Nanobody substitutions against an NYN domain-containing protein

The target is an NYN domain-containing protein from Bacteria candidate phyla.

Target sequence: MKPFRKTKNTNIYAFIDSQNLNMGTQKMGWKMDWRRFRQMLRDKYGVTKAYMFIGHMPEYEDLYNYMHELGFLVVLKPTLETAKQKDPKEAGSKDQPGPAPKGNVDADLVLWVMKEMPNYQKAIVVSGDGDFYGLYEHLVERGKLLHIMAPNWQYSSLLKPFDKYIVRLDQMRRDLAYHDRKNRSKK

Starting nanobody, numbered sequentially like the target: QVQLQESGGGLVQAGDSLRLSCAASGRTSGIKIMGWFRQAPGKEREFVAASISGPFYADSVKGRFTISRNNAKNTVYLQMNSLKPEDTAVYYCVAESPYPIDSNFSESTFDYWGQGTQVTVSS

Backbone model:
């Protein structure tokens, strides 16, 4: 009987809560260089697919295209809250700024982590949010959690049981930050 | 490295119009977003408008201000109509090379700032 060899189809996937990451780095006075972040995921952690979850805003179509060009798989959640409260009597309301900055992407992130589970050996989740506690328990039980990448040290205390999986992105700031102009922000 | 130079400020009467211009120079090929902030005396800087794929406006100026962009000249314009005394401020051109995900357009969204141009609206 010939030994069966599994093809090289198991991969490390990243699932990125983009708003949590963006807010977490800005809170610490720096901005993510998204090109460097994608490269770091590939080069240091062997990530072959990087899903980026973000609320859909039509004014940001160039952003979504740019992220795709960098090698992210952008998952957009339509936001029903964006225009539901608009008064149709206001002129120019269709052009008003201030649509909701994000949809509720937490459910979509969990769905995609679960849906893609046959396709990855390990998952990385990029968020400091404690709302993914049950997801992390499930991934640990299945031997599929590689890391939780928190944007900074102020990640949810609910993540304490997962300390050995935590990677702090603020500790990689020198390699990941986009900056260094005359406008020196709080770092 | 990007440098921003505003022009077009001045003293006008309430109800008048002004057009601000901002030219970007230096390594401009990576600029993804340009916009405007303003700061009234004794107040914090506040967002006015930004141009990405489409325009964003602060509520206080929508319907009166129009942002437009000439990518060939790396220049953004702010057409300010129906000016009010409350619009009196220093207007700063702002730009960002990486796309921000922050939809609120805070001061931290933008790394590049111009020197500012004074707009004074008398009643």
């Amino acid at each position: 009987m010939k030994p069966f060899r599994k093809t090289k189809n198991t991969n490390i996937y990243a699932f990125i809560d983009s708003q949590n990451l963006n807010m977490g780095t800005q809170k610490m006075g720096w901005k993510m260089d998204w090109r460097r972040f994608r490269q770091m995921l590939r080069d240091k952690y062997g990530v072959t697919k990087a899903y980026m979850f973000i609320g859909h805003m039509p004014e940001y179509e160039d952003l979504y295209n740019y992220m795709h060009e960098l090698g992210f798989l952008v998952v957009l959640k339509p936001t029903l809250e964006t225009a539901k409260q608009k008064d149709p009597k206001e002129a120019g309301s269709k052009d008003q700024p201030g649509p909701a900055p994000k949809g509720n992407v937490d459910a979509d992130l969990v769905l995609w982590v679960m849906k893609e589970m046959p396709n990855y050996q390990k998952a990385i989740v990029v968020s400091g949010d404690g709302d993914f506690y049950g997801l992390y328990e499930h991934l640990v039980e299945r031997g599929k959690l590689l890391h939780i990448m928190a944007p900074n040290w102020q990640y949810s205390s609910l993540l304490k049981p997962f300390d050995k999986y935590i990677v702090r992105l603020d500790q990689m700031r020198r390699d990941l930050a986009y900056h260094d102009r005359k406008n020196r922000s709080k770092k | 490295q990007v440098q921003l130079q505003e022009s077009g400020g001045g003293l006008v009467q309430a109800g008048d119009s002004l057009r601000l211009s901002c030219a970007a120079s230096g390594r401009t090929s990576g600029i993804k977003i340009m916009g405007w902030f303003r700061q009234a005396p004794g107040k914090e800087r506040e967002f006015v408008a930004a141009s990405i794929s489409g325009p964003f406006y602060a509520d206080s100026v929508k319907g009166r201000f129009t942002i437009s962009r000439n990518n060939a000249k790396n220049t953004v314009y702010l057409q300010m109509n129906s000016l009010k005394p409350e619009d009196t401020a220093v207007y700063y051109c702002v730009a960002e090379s990486p796309y921000p995900i922050d939809s609120n357009f805070s001061e931290s969204t933008f790394d590049y700032w111009g020197q500012g141009t004074q707009v004074t609206v008398s009643s």

Every structure and outcome here comes from computational prediction, and none has been measured.

Problem: What does P100K, in the binder's CDR3, do to the starting design?

Solution: It is predicted to be harmful. Neither version settles into a reliable pose, so contacts cannot explain the difference. The starting design remains the incumbent, the best so far.

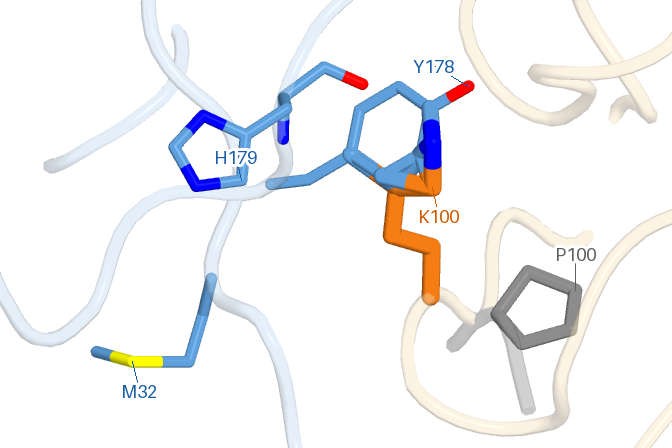
P100K is shown with the old side chain in gray, the new one in orange and target M32, Y178 and H179 in blue. In every panel, a dashed line is a polar contact in that particular model; the text counts only contacts that most of the models share.

Problem: How does a candidate with F56M and Y57N in CDR2 and S97H in CDR3 fare?

Solution: The trio is a predicted gain, and all three are carried forward. A credible pose appears, with binder M56 against target E59 and binder H97 against target K31 and Y178. Binder N57 has no consistent partner. Since the substitutions arrive together, none can take the credit alone.

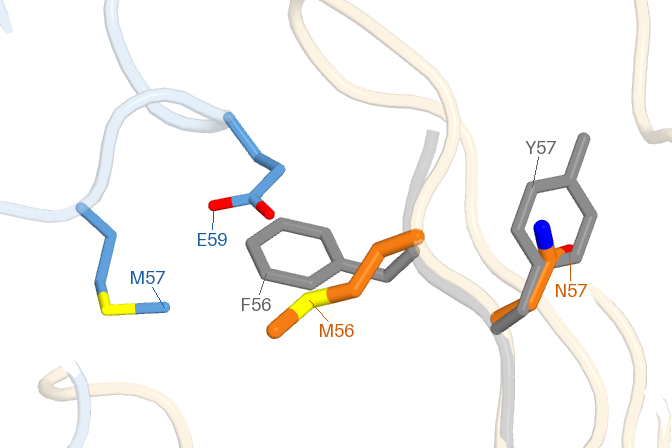
F56M and Y57N are shown with target M57 and E59.

Problem: What follows from S103P in CDR3?

Solution: This is predicted to be very damaging. The incumbent's S103 rests on target M57 and hydrogen-bonds through its backbone to target Y60, whereas the candidate has no dependable pose. Proline restricts the backbone and lacks an amide hydrogen, so it may disturb the shape this contact needs.

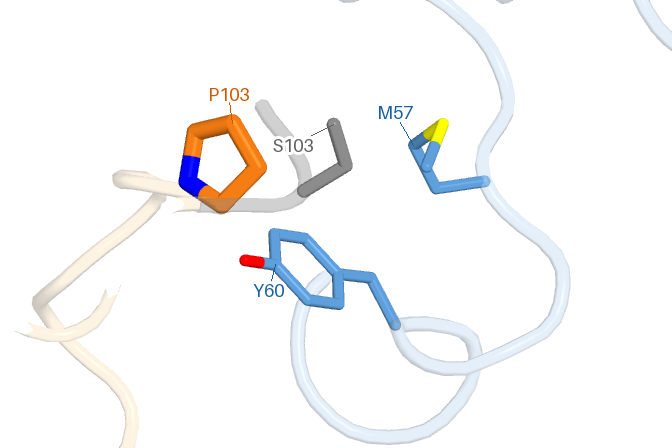
S103P is shown with target M57 and Y60.

Problem: How does I52F in CDR2 compare with the incumbent?

Solution: It is a predicted loss. Isoleucine touches target E59 and Y60, but phenylalanine keeps only Y60, and the pose moves. Binder P98 trades target Y66 for Y178, while binder Y99 leaves target N22 and W34 for D62 and L63. The ring may be too bulky for the original fit, and I52 stays.

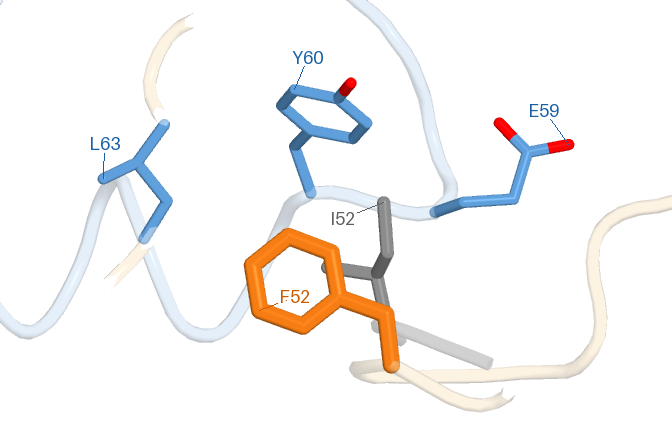
I52F is shown with target E59, Y60 and L63.

Problem: What happens when H97N, S103P and F105L are combined in CDR3?

Solution: The set is predicted to be very harmful. With no reliable pose, binder H97's contacts with target K31 and Y178 cannot be traced, nor can those of binder S103 and F105 around target Y60. S103P alone does similar damage, so this says little about the other two.

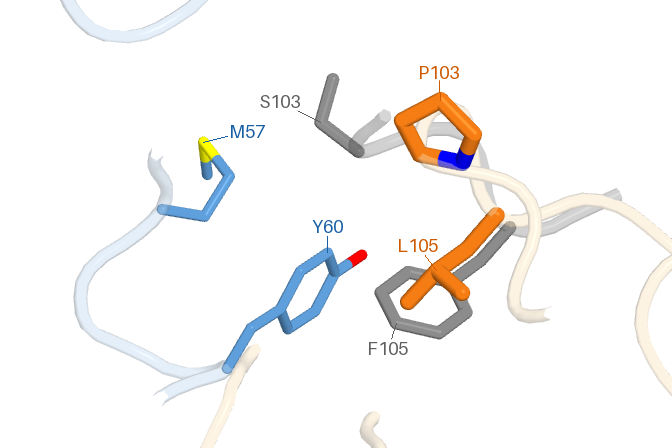
S103P and F105L are shown with target M57 and Y60.

Problem: What does F105L do by itself?

Solution: It brings a large predicted gain and joins the incumbent. Leucine lies against target Y60 as phenylalanine does, but the pose adjusts. Binder D102 reaches target G55, the backbone of binder S108 hydrogen-bonds to target K31, and binder Y112 hydrogen-bonds to target H179, while binder Y99 leaves target W34. The smaller hydrophobic side chain may let the loop seat better, a benefit hidden in the previous combination.

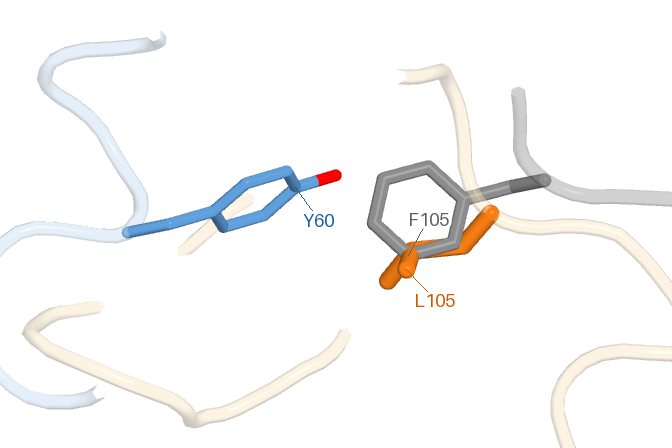
F105L is shown with target Y60.

Problem: What is the joint effect of E96D, H97D and S103G in CDR3?

Solution: They are predicted to be severely damaging, and no trustworthy pose remains. In the incumbent, E96 forms a salt bridge with target K31, H97 touches target Y178, and S103 bonds to target Y60. Shortening the acid, replacing a ring with a charge or loosening the backbone could each contribute.

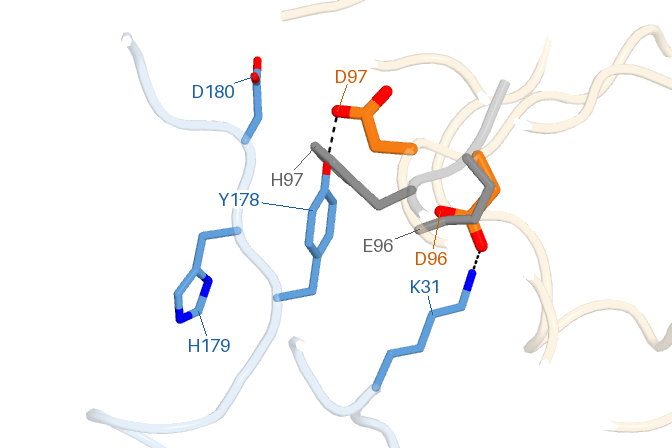
H97D and E96D are shown with target K31, Y178, H179 and D180.

Problem: Where does S103I in CDR3 lead?

Solution: The result is a large predicted loss. Isoleucine meets target Q19 in a shifted pose, without serine's backbone hydrogen bond to target Y60. Binder K32 and P98 lose target Y66 and binder Y99 loses target N22, and new contacts with target E59, D62 and Y178 do not compensate. Taken with proline and glycine, this suggests that serine's size and backbone preferences suit the turn, so it stays.

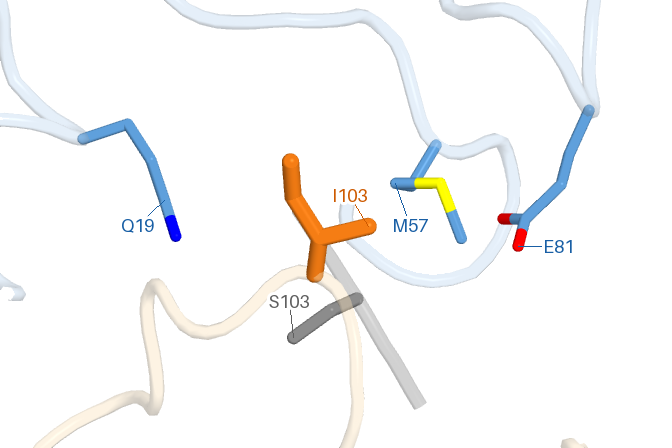
S103I is shown with target Q19, M57 and E81.

Problem: What does P100K do in the present incumbent?

Solution: It is predicted to be highly harmful, leaving no credible pose. Proline nestles among target S18, W34, M52 and M67, and its backbone hydrogen-bonds to target N22. That largely hydrophobic pocket probably suits a compact ring better than a long, charged lysine.

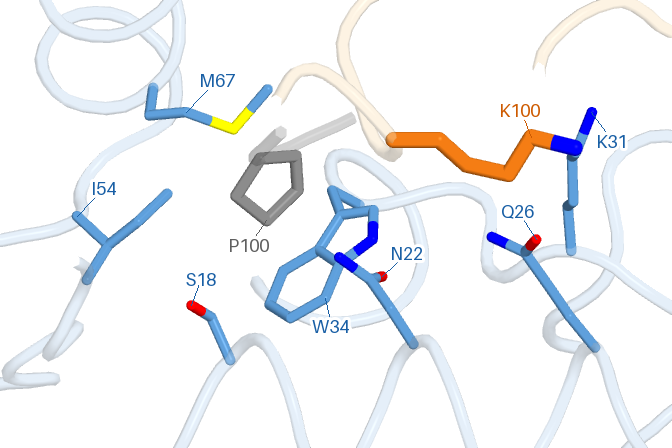
P100K is shown with target S18, N22, W34 and M67.

Problem: How does G54L in CDR2 fare?

Solution: It is predicted to be helpful and is carried forward. Glycine has no lasting contact, while leucine lies against target P58 and E59, plausibly covering unused nonpolar surface. Binder S53 gains a backbone-to-backbone hydrogen bond with target E59, binder D102 bonds to the backbone of target G55, and binder D111 reaches target R181.

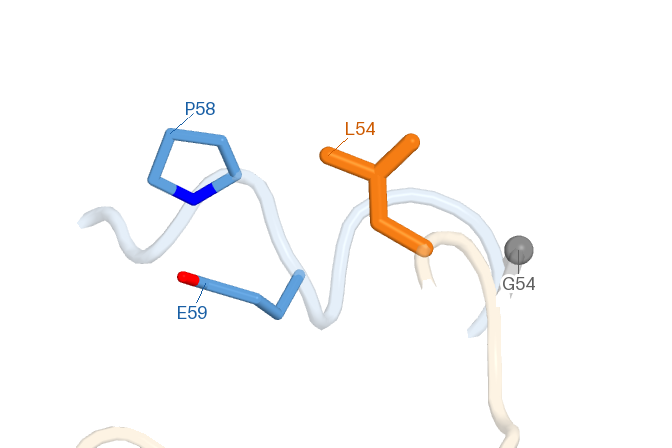
G54L is shown with target P58 and E59.

Problem: What comes of I101S in CDR3?

Solution: A large loss is predicted, with no dependable pose. Isoleucine sits against target Y60 and L63 and hydrogen-bonds through its backbone to target Y64. Serine could in principle keep that bond, so the missing hydrophobic bulk is the likelier cause.

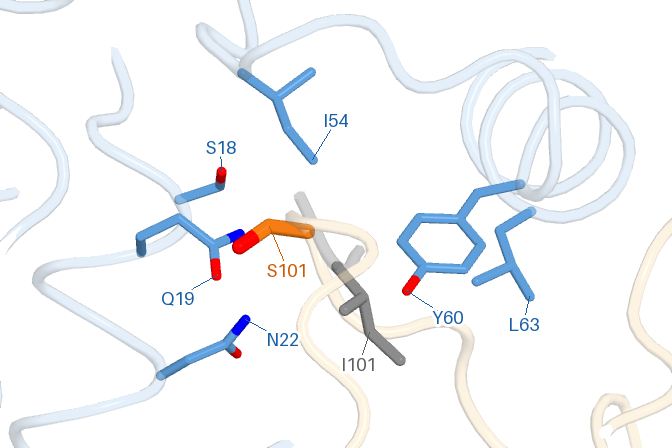
I101S is shown with target Y60, L63 and nearby residues.

Problem: What happens with D59G in CDR2 plus E96Y and P100Y in CDR3?

Solution: Together they are predicted to be very damaging, and the pose becomes uncertain. Binder D59 has no regular contact to lose, but E96Y removes the charge that pairs with target K31, and P100Y puts a large ring where proline fits against target W34 and M67. Their separate shares are unknown.

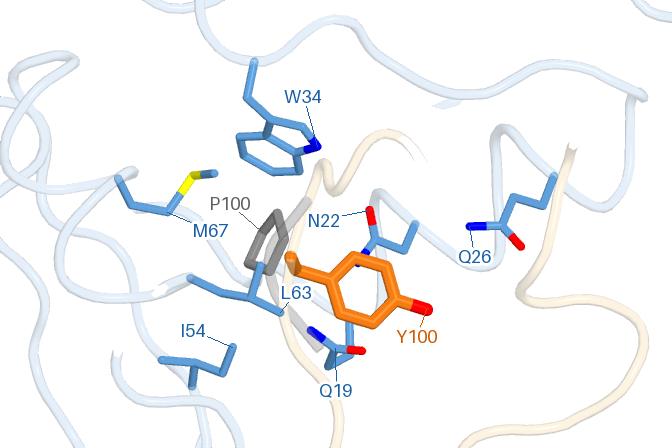
P100Y is shown with target Q19, N22, W34 and M67.

Problem: What is the effect of Y99F in CDR3?

Solution: The substitution is predicted to be harmful. Tyrosine contacts target N22 and K31, while phenylalanine keeps only N22. The hydroxyl may provide the reach or polarity that suits the lysine, and Y99 stays.

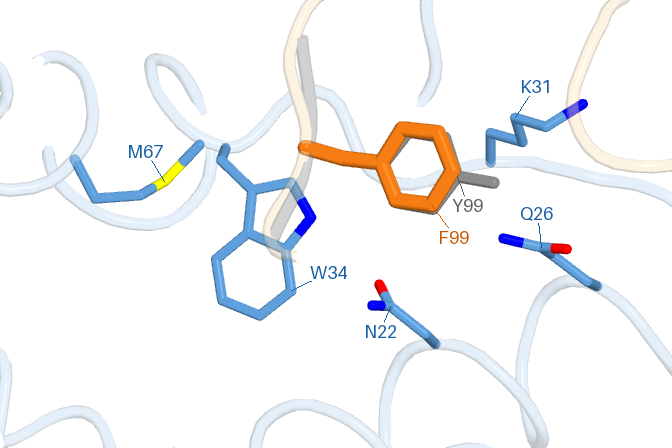
Y99F is shown with target N22, K31 and nearby residues.

Problem: How does D59T in CDR2 compare?

Solution: It produces a large predicted loss. Neither side chain holds a contact with the target, yet the pose changes. Binder S53 gains a hydrogen bond to target D62, while binder D111 loses its packing with target K31 and R181 and its salt bridge to R181. The contacts do not reveal why position 59 has this influence.

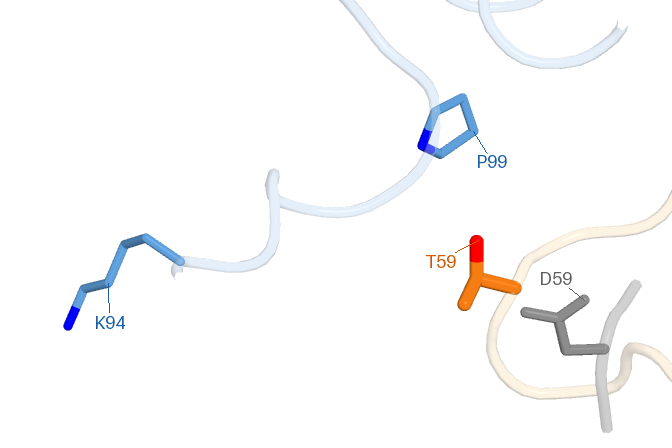
D59T is shown with target K94 and P99.

Problem: What do K32H in CDR1 and L105D and D111E in CDR3 do together?

Solution: The combination is predicted to be strongly damaging, with no reliable pose. The incumbent's K32 lies on target Y66, its L105 lies on target Y60, and its D111 forms salt bridges with target K31 and R181. A charge in place of leucine is a plausible culprit, but no substitution is isolated.

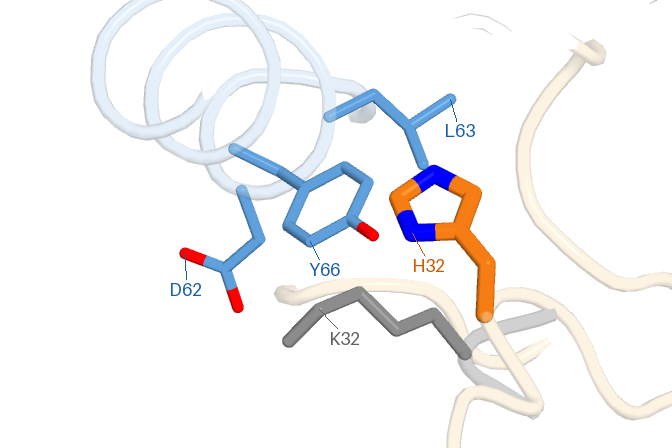
K32H is shown with target D62, L63 and Y66.

The best design overall carries G54L, F56M, Y57N, S97H and F105L. It is a large predicted gain over the start and has a confidently modelled interface.

Final sequence: QVQLQESGGGLVQAGDSLRLSCAASGRTSGIKIMGWFRQAPGKEREFVAASISLPMNADSVKGRFTISRNNAKNTVYLQMNSLKPEDTAVYYCVAEHPYPIDSNLSESTFDYWGQGTQVTVSS

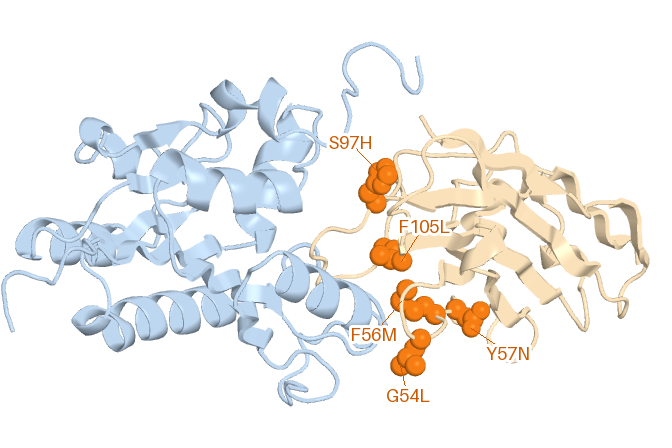
The final complex is shown with the target in pale blue, the binder in pale orange and the changed side chains as orange spheres.

The predictions favor a binder whose CDR3 carries most of the interface: compact P100 in the pocket by target W34, M52 and M67, hydrophobic I101 against target Y60 and L63, and small S103 bonding through its backbone to target Y60. Around that tyrosine, they prefer aliphatic side chains at binder 52 and 105 to phenylalanine, with leucine at binder 54 covering target P58 and E59.

On the basic side of the site, the favored design pairs acidic E96 and D111 with target K31, and D111 also with target R181, while keeping tyrosine at binder 99. Its K32, M56 and H97 meet target Y66, E59 and Y178 respectively, though none is tested alone. The predictions argue against lysine at binder 100, serine at 101, proline or isoleucine at 103, and assuming that a position without contacts, such as binder D59, is free to change.